The starting design was an antibody Fv directed at a PhoU domain-containing protein from Chloroflexota. It lay across a mostly helical surface, with the heavy chain covering the later part of the target sequence and the light chain its amino terminus.

Target sequence: MSEIALLRQQIEFELVAMRRGLTGLASGRARHDFIHASMSRIGTCQDHLAHHLGDNTATMMVCQIYIDTMEQVLPQE

Starting design: VH: EVKLVESGGGLGQPGGSLRLSCATSGFTFSHRIMNWARQPPGKALEWLGFIRSEALGNTTEYSASVKGRFTISRDNSQGILYLQMNTLRAEDSATYYCARDYLFRLDYWGQGTSVTVSS VL: DVLMTQTPLSLPVSLGDQASISCRFSQSDSETYIEIDPEWYLQKSGQSPKLLIYKTSERASGVPDRFSGSGSGTDFTLKISRVEAEDLGVYYCFQNILLPYTFGGGTKLEIK

In silico complex, binder last:
């Protein structure tokens, strides 16, 4: 898998996980720490994308992945 | 339930203009990147460009073959994608398709509209 | 400039044969090297293209497991383990990593 595709996939994965974690976590502290860690990993991916594509393109790409991912119907378990 | 329907094709004159429409339904149009592609008779598919979602300012990107001649626009309230084709050339003769973009995949395509530019 | 080169242009087969279609990405500028992850589309006669494979090897929903994608870097392959009549048509590889996005030239899968 290319570096850019891997970074896109990692961002998508973190956003899906964040949606699932927000519905499953009961603790306010655990929820805060989980969100913070996920957002930090997304930020790292965005920085790597910007190295290849430039800041503006990377930002637009991450925002579109966010829009697309938040519209997914997630399986409930 | 996702539906894309192109219209506005027909006969054009060299140096003239045509405007194509892609009517959409069954999804939140303003949230999608939308693409145009074409296929000359008996030839390969060619990507022409896309327009970004409303939240990203409806910005556009184009292939070199059409940049400066074609303009992609969208009506987010009506869910309609447009392709304005100016300075038509004979090589613009093709079937034109709109396609929905989801996670950078072209997951739904219209049936196409035919454009013929006479010489 | 980027280029997606598909081979062969035409692939005659008998039903039940294995089919193999190649796609190669190249950049004429060579100022930066970027690997791609192609998608594969099937266009049956008189129809619009349909997505088969994305991210090099991931099957789209409803695509039978006789379709498999592989490759890395710039060289990629679509394989059909046993060709069925519904698989006939023109196959396109497509890259969406670099702008402008680019289709390959197409490979027509047809009966001998």
């Amino acid at each position: 898998m290319s570096e850019i595709a891997l970074l896109r996939q990692q961002i998508e994965f973190e956003l899906v996980a964040m949606r699932r974690g927000l519905t499953g976590l009961a603790s306010g502290r655990a929820r805060h720490d989980f969100i913070h860690a996920s957002m930090s990993r997304i930020g790292t991916c965005q920085d790597h994308l910007a190295h290849h594509l430039g800041d503006n393109t990377a930002t637009m790409m991450v925002c579109q992945i966010y829009i697309d991912t938040m519209e997914q119907v997630l399986p409930q378990e | 339930e996702v539906k894309l329907v192109e219209s506005g094709g027909g006969l054009g004159q060299p140096g003239g203009s045509l405007r194509l429409s892609c009517a959409t339904s069954g999804f939140t149009f303003s949230h999608r990147i939308m693409n145009w592609a074409r296929q000359p008779p008996g030839k390969a598919l060619e990507w022409l460009g896309f327009i970004r979602s409303e939240a990203l300012g409806n910005t556009t990107e184009y292939s070199a073959s059409v940049k400066g001649r074609f303009t992609i626009s969208r009506d987010n309230s009506q869910g309609i994608l447009y392709l304005q084709m100016n300075t038509l050339r004979a090589e613009d003769s093709a079937t034109y398709y709109c396609a929905r973009d989801y996670l950078f995949r072209l997951d739904y395509w219209g049936q196409g509209t035919s454009v013929t530019v006479s010489s | 400039d980027v280029l997606m080169t598909q081979t062969p242009l035409s692939l005659p087969v008998s039903l039940g044969d294995q089919a193999s279609i190649s796609c190669r990405f190249s950049q004429s500028d060579s100022e930066t090297y970027i690997e791609i992850d192609p998608e594969w589309y099937l266009q049956k006669s008189g129809q619009s293209p349909k997505l088969l494979i994305y991210k090099t090897s991931e099957r789209a929903s409803g695509v039978p497991d006789r379709f498999s994608g592989s490759g890395s870097g710039t060289d990629f392959t679509l394989k059909i383990s046993r060709v069925e009549a519904e698989d006939l048509g023109v196959y396109y590889c497509f890259q969406n990593i670099l702008l402008p996005y680019t289709f390959g030239g197409g490979t027509k899968l047809e009966i001998k």

The structures and every judgement of binding described here were computed, not measured. Numbering is sequential along each chain; antibody residues are labelled heavy or light, and all others belong to the target.

At the centre, heavy Phe104 in CDR-H3 rested against Arg8, Met61 and Ile65. Heavy CDR-H1 faced the acidic Asp68 and Glu71, CDR-H2 met Met60 and Gln64, and the light loops reached residues from Met1 to Glu12.

The first variant changed heavy phenylalanine 104 to tyrosine and light aspartate 37 to tryptophan. The ring had occupied that central site, while the aspartate had touched Met1 and Ala5 and hydrogen-bonded to Ser2. The variant ranked far worse and could not be placed reliably on the target. Both substitutions added bulk, so crowding at either site was plausible.

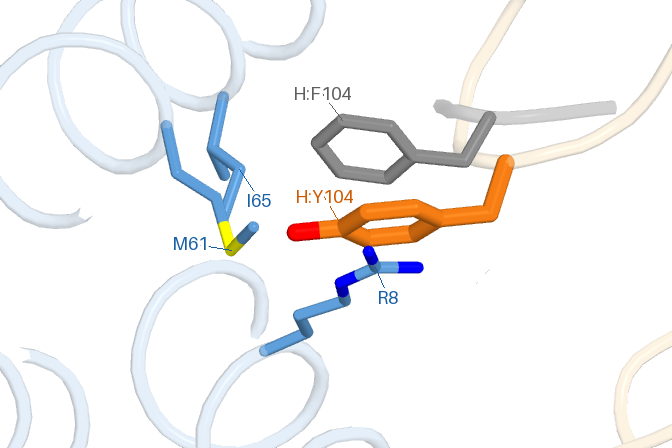
Heavy phenylalanine 104 to tyrosine, overlaid on the earlier pose near Arg8, Met61 and Ile65, with the old side chain gray, the new one orange and target residues blue. Here and below, any dashes link polar atoms that lie close in one sampled model; the text goes by what most predictions agree on, which may be fewer bonds.

Next came heavy arginine 32 to leucine and heavy tyrosine 102 to glutamine. The arginine had formed salt bridges with Asp68 and Glu71; the tyrosine had lain against Asp68, bonding to its backbone and to Gln72. Binding was predicted to be weaker. Heavy Leu32 only grazed Gln64 and Asp68, and heavy Gln102 kept just the backbone bond. Removing a positive charge from an acidic patch probably hurt, although the lost ring may also have mattered.

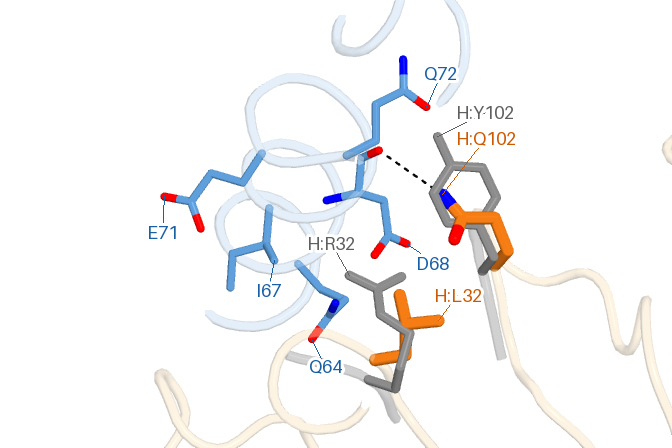
Heavy arginine 32 to leucine and tyrosine 102 to glutamine, with Asp68, Glu71 and Gln72.

Heavy arginine 32 to lysine, at the same acidic patch, was paired with light asparagine 96 to serine, whose backbone had bonded to Arg8. This variant ranked better and became the best design so far. Lysine kept the salt bridges and serine the backbone bond, while heavy Tyr102 lost its bond to the Asp68 backbone and heavy Leu103 its contact with Glu12. These contacts did not explain the gain.

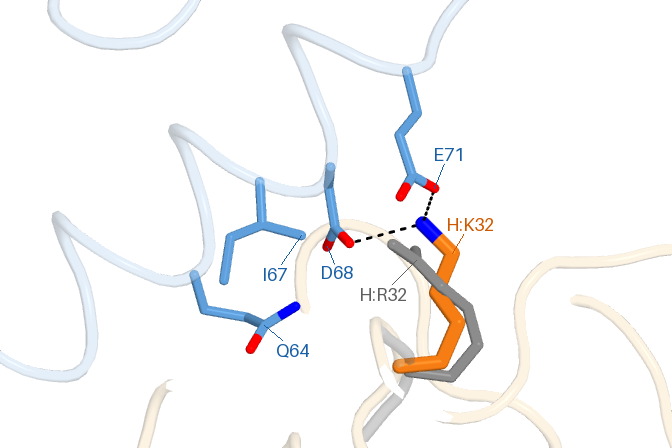
Heavy arginine 32 to lysine, with Asp68 and Glu71.

In CDR-H2, heavy serine 53 to phenylalanine accompanied heavy leucine 56 to lysine. The serine had hydrogen-bonded to Gln64, and the leucine had rested on Met60 and Cys63. The pair was predicted to impair binding severely, and no dependable complex emerged. A large ring may not have fitted the serine's place, and lysine brought charge to a nonpolar patch.

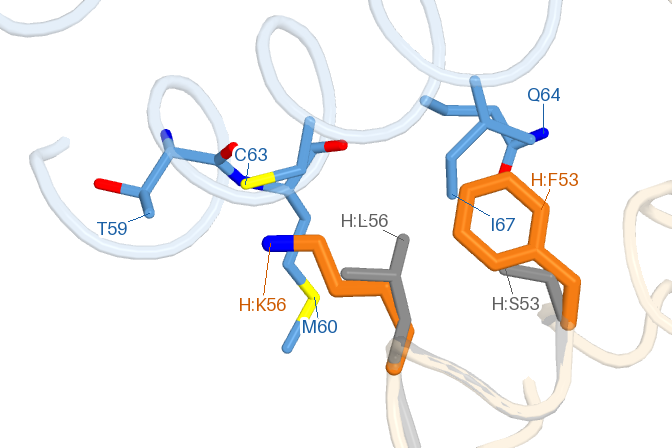
Heavy serine 53 to phenylalanine and leucine 56 to lysine, overlaid on the earlier pose near Met60, Cys63 and Gln64.

Heavy lysine 32 to asparagine and heavy phenylalanine 104 to valine altered the partner of Asp68 and Glu71 together with the central ring. A large reduction in affinity was expected, and the binding position was uncertain. Asparagine cannot form salt bridges, and valine was probably too short to span Arg8, Met61 and Ile65.

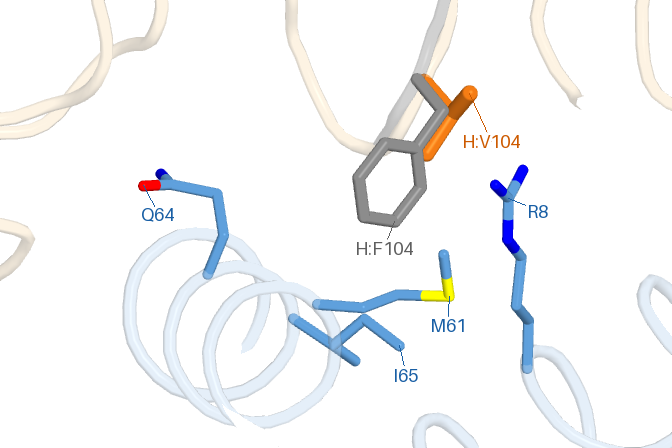
Heavy phenylalanine 104 to valine, overlaid on the earlier pose near Arg8, Met61 and Ile65.

The following variant changed heavy threonine 59 to tyrosine and light isoleucine 97 to valine. The threonine had only brushed Met60, whereas the isoleucine had sat against Ile4. It ranked far worse. The tyrosine did settle on Met60, the valine still met Ile4, and some contacts appeared elsewhere. However, heavy His31 and Lys32 lost their polar links to Glu71, and heavy Tyr102 its bond to Gln72, suggesting a shift that loosened this end of the interface.

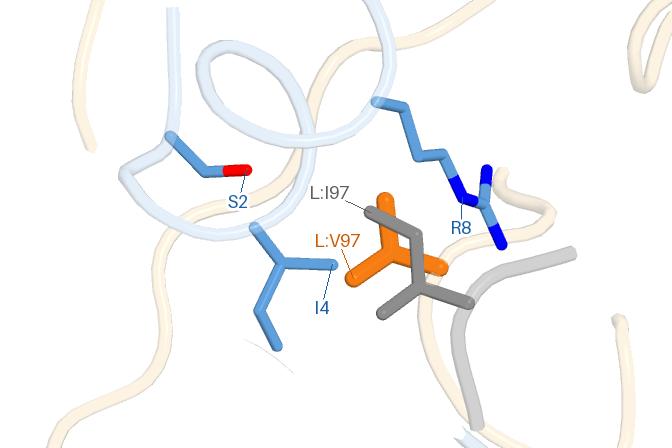
Light isoleucine 97 to valine, with Ser2, Ile4 and Arg8.

Light isoleucine 36 to asparagine and light leucine 98 to glutamate involved residues in marginal contact with Ser2 and Leu53, respectively. Predicted binding was essentially unchanged, and neither substitution was retained. The asparagine skimmed Met1 and Ser2, and the glutamate found no lasting partner. Light Ile97 gained Ala5 while light Asp37 let go of Ser2, so the aspartate's bonds there appeared dispensable in this setting.

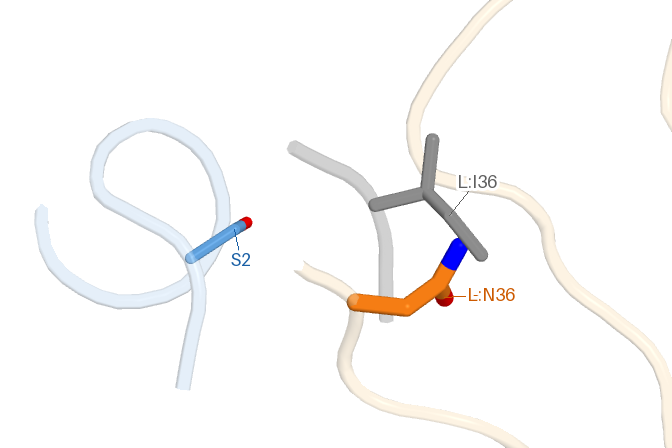
Light isoleucine 36 to asparagine, with Ser2.

Light threonine 32 to asparagine, at a position with no stable target contact, was combined with light serine 96 to threonine, at the backbone bond to Arg8. The variant was predicted to bind more tightly, and both substitutions were carried forward. Light Asn32 remained away from the target and light Thr96 kept the same bond. An effect on loop shape was possible, but the contacts offered no explanation.

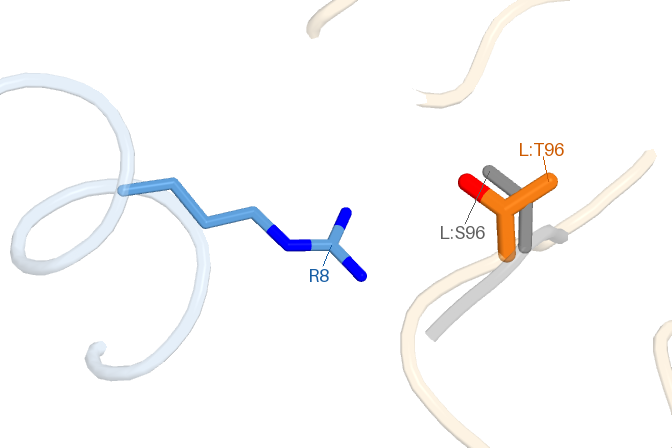
Light serine 96 to threonine, with Arg8.

Heavy serine 53 to tyrosine and light aspartate 37 to asparagine then replaced the hydrogen-bond partners of Gln64 and Ser2. The result ranked far worse, with no trustworthy binding position. Because asparagine preserves the size of aspartate, the bulky tyrosine was the likelier cause, though the loss of charge could not be excluded.

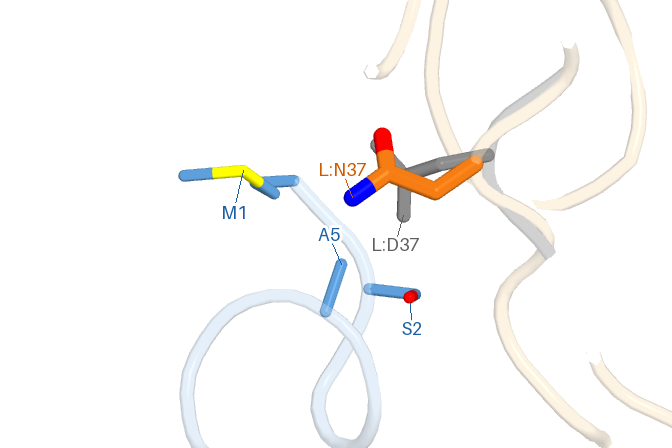
Light aspartate 37 to asparagine, overlaid on the earlier pose near Met1, Ser2 and Ala5.

Heavy phenylalanine 104 to aspartate and light threonine 96 to arginine changed two neighbours of Arg8, the central ring and the residue bonded through its backbone. Much weaker binding was predicted, and the complex could not be modelled with confidence. Aspartate placed a charge beside the hydrophobic Met61 and Ile65, and the new arginine may have repelled Arg8.

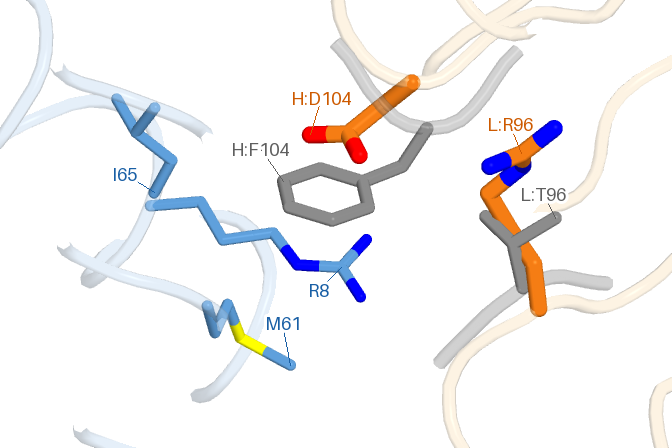
Heavy phenylalanine 104 to aspartate and light threonine 96 to arginine, overlaid on the earlier pose near Arg8, Met61 and Ile65.

Heavy leucine 56 to asparagine was tried with light lysine 55 to tyrosine. The leucine had covered Met60 and Cys63; the lysine had touched Met1, hydrogen-bonded to Gln9 and formed a salt bridge with Glu12. The pair was expected to enhance affinity and gave a new best design so far. Heavy Asn56 kept the leucine's contacts and added a hydrogen bond to the Met60 backbone. Light Tyr55 gave up the polar links but lay against Met1, Ala5 and Arg8. Heavy Phe104 also reached Gln64, while light Asp37 lost Ala5. The added bond and broad aromatic contact plausibly outweighed an exposed salt bridge.

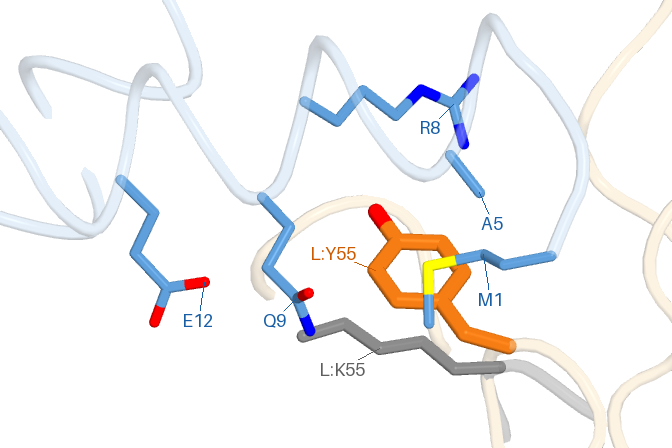
Light lysine 55 to tyrosine, with Met1, Ala5, Arg8, Gln9 and Glu12.

The next variant returned heavy asparagine 56 to leucine and changed light threonine 96 to aspartate, at the residues bonded to the Met60 backbone and to Arg8. It ranked worse. Leucine still touched Met60 and Cys63 but could not supply the hydrogen bond. Despite its complementary charge, the aspartate hardly met Arg8 and lost the backbone bond. Either loss could have accounted for the decline.

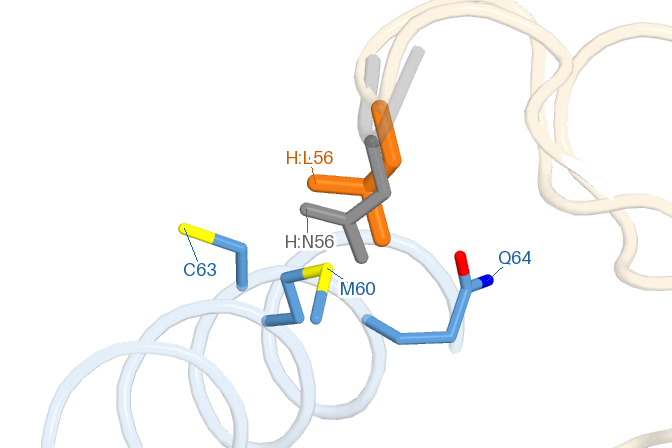
Heavy asparagine 56 to leucine, with Met60, Cys63 and Gln64.

Heavy serine 53 to arginine and light aspartate 37 to alanine again exchanged the partners of Gln64 and of Met1 and Ser2. These substitutions were predicted to impair binding greatly. The arginine lay along Gln64 and Ile67 and even formed a salt bridge with Asp68, but heavy His31 lost its bond to Gln64, and heavy Arg52 and Asn56 lost links to Met60. The alanine only brushed Met1 and Ala5. The long arginine had probably displaced its neighbours, costing more than it contributed.

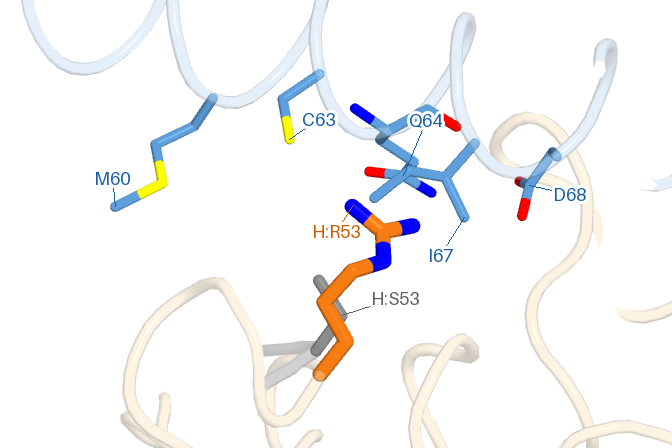
Heavy serine 53 to arginine, with Met60, Gln64, Ile67 and Asp68.

Heavy phenylalanine 104 to proline and light tyrosine 55 to phenylalanine altered the central ring and the ring lying on Met1, Ala5 and Arg8. The variant ranked far worse and lacked a credible pose. The light substitution removed only a hydroxyl, so suspicion fell on proline, which both removes the aromatic surface and constrains the backbone.

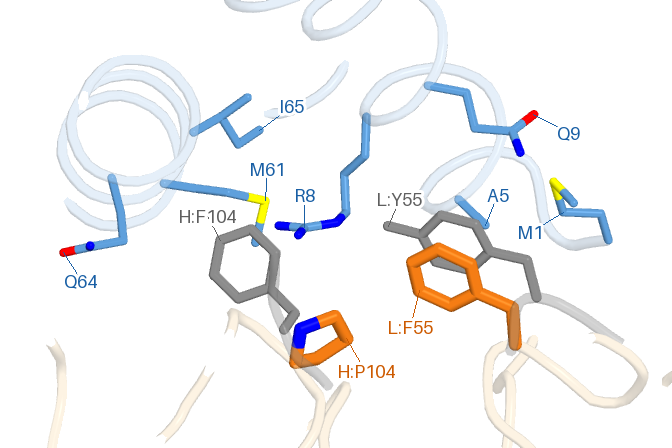
Light tyrosine 55 to phenylalanine and heavy phenylalanine 104 to proline, overlaid on the earlier pose near Ala5, Arg8, Met61 and Ile65.

Heavy tyrosine 102 to phenylalanine was paired with light aspartate 37 to serine. The tyrosine had rested on Asp68 and bonded to Gln72, and the aspartate had engaged Met1 and Ser2. Affinity was expected to stay about the same, and the best design so far was kept. Phenylalanine contacted both Asp68 and Gln72, serine retained a bond to the Ser2 backbone, and light Glu35 gained a bond to Ser2. Neither the hydroxyl nor the negative charge seemed essential.

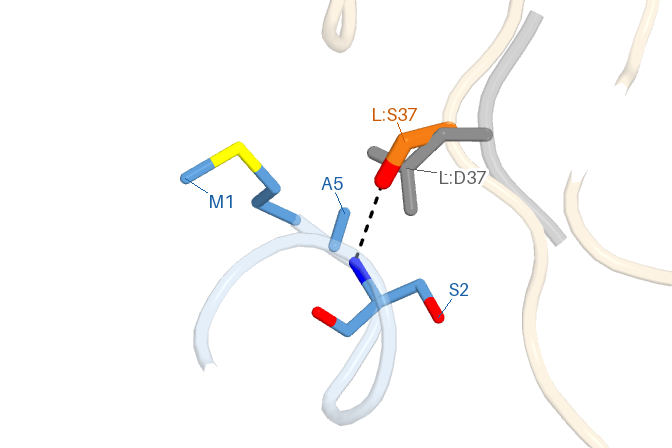
Light aspartate 37 to serine, with Met1, Ser2 and Ala5.

Heavy threonine 59 to phenylalanine and heavy tyrosine 102 to asparagine changed a residue at the fringe of Met60 and the ring beside Asp68 and Gln72. The variant was predicted to bind much more weakly. The phenylalanine made no persistent contact, the asparagine scarcely reached Asp68, and heavy Phe104 lost Gln64. Removing the ring at heavy 102 may have been responsible, although both variants with an aromatic residue at heavy 59 also ranked far worse.

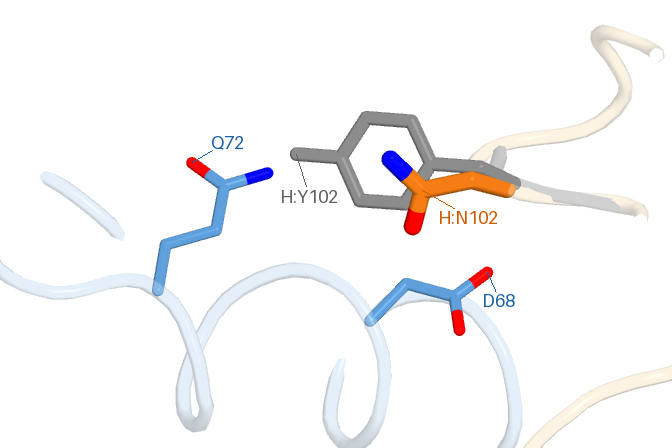
Heavy tyrosine 102 to asparagine, with Asp68 and Gln72.

The best design overall was the one that introduced heavy Asn56 and light Tyr55, and it also carried heavy Lys32, light Asn32 and light Thr96. It ranked far better than the starting design, and its interface was predicted with confidence.

Final design: VH: EVKLVESGGGLGQPGGSLRLSCATSGFTFSHKIMNWARQPPGKALEWLGFIRSEANGNTTEYSASVKGRFTISRDNSQGILYLQMNTLRAEDSATYYCARDYLFRLDYWGQGTSVTVSS VL: DVLMTQTPLSLPVSLGDQASISCRFSQSDSENYIEIDPEWYLQKSGQSPKLLIYYTSERASGVPDRFSGSGSGTDFTLKISRVEAEDLGVYYCFQTILLPYTFGGGTKLEIK

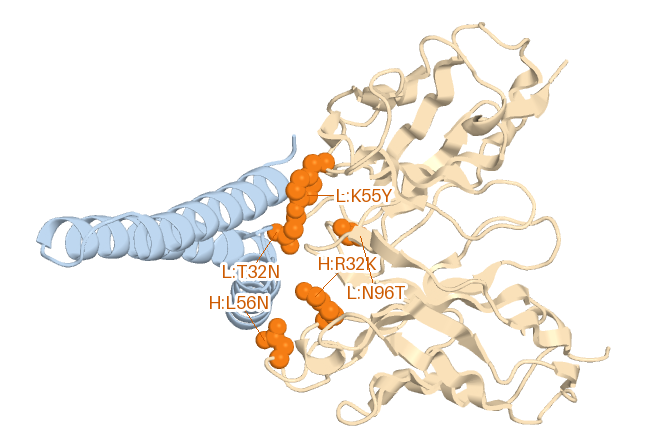
The whole final complex, with the target pale blue, the antibody pale orange and side chains that differ from the start as orange spheres.

Because substitutions always came in pairs, preferences at single positions remained inferences. The predictions favored phenylalanine at heavy 104, against Arg8, Met61, Gln64 and Ile65; every variant that replaced it ranked far worse. They also favored a positive charge at heavy 32 for Asp68 and Glu71, an aromatic ring at heavy 102, a small serine at heavy 53 for Gln64, and asparagine at heavy 56 for the Met60 backbone. On the light chain, they favored tyrosine at 55, a small neutral residue such as threonine at 96 with its backbone bonded to Arg8, and aspartate or serine at 37 beside Ser2. They argued against bulky residues at heavy 53 and 59, charge at light 96, and new contacts gained by disturbing the existing bonds to Gln64 and Glu71.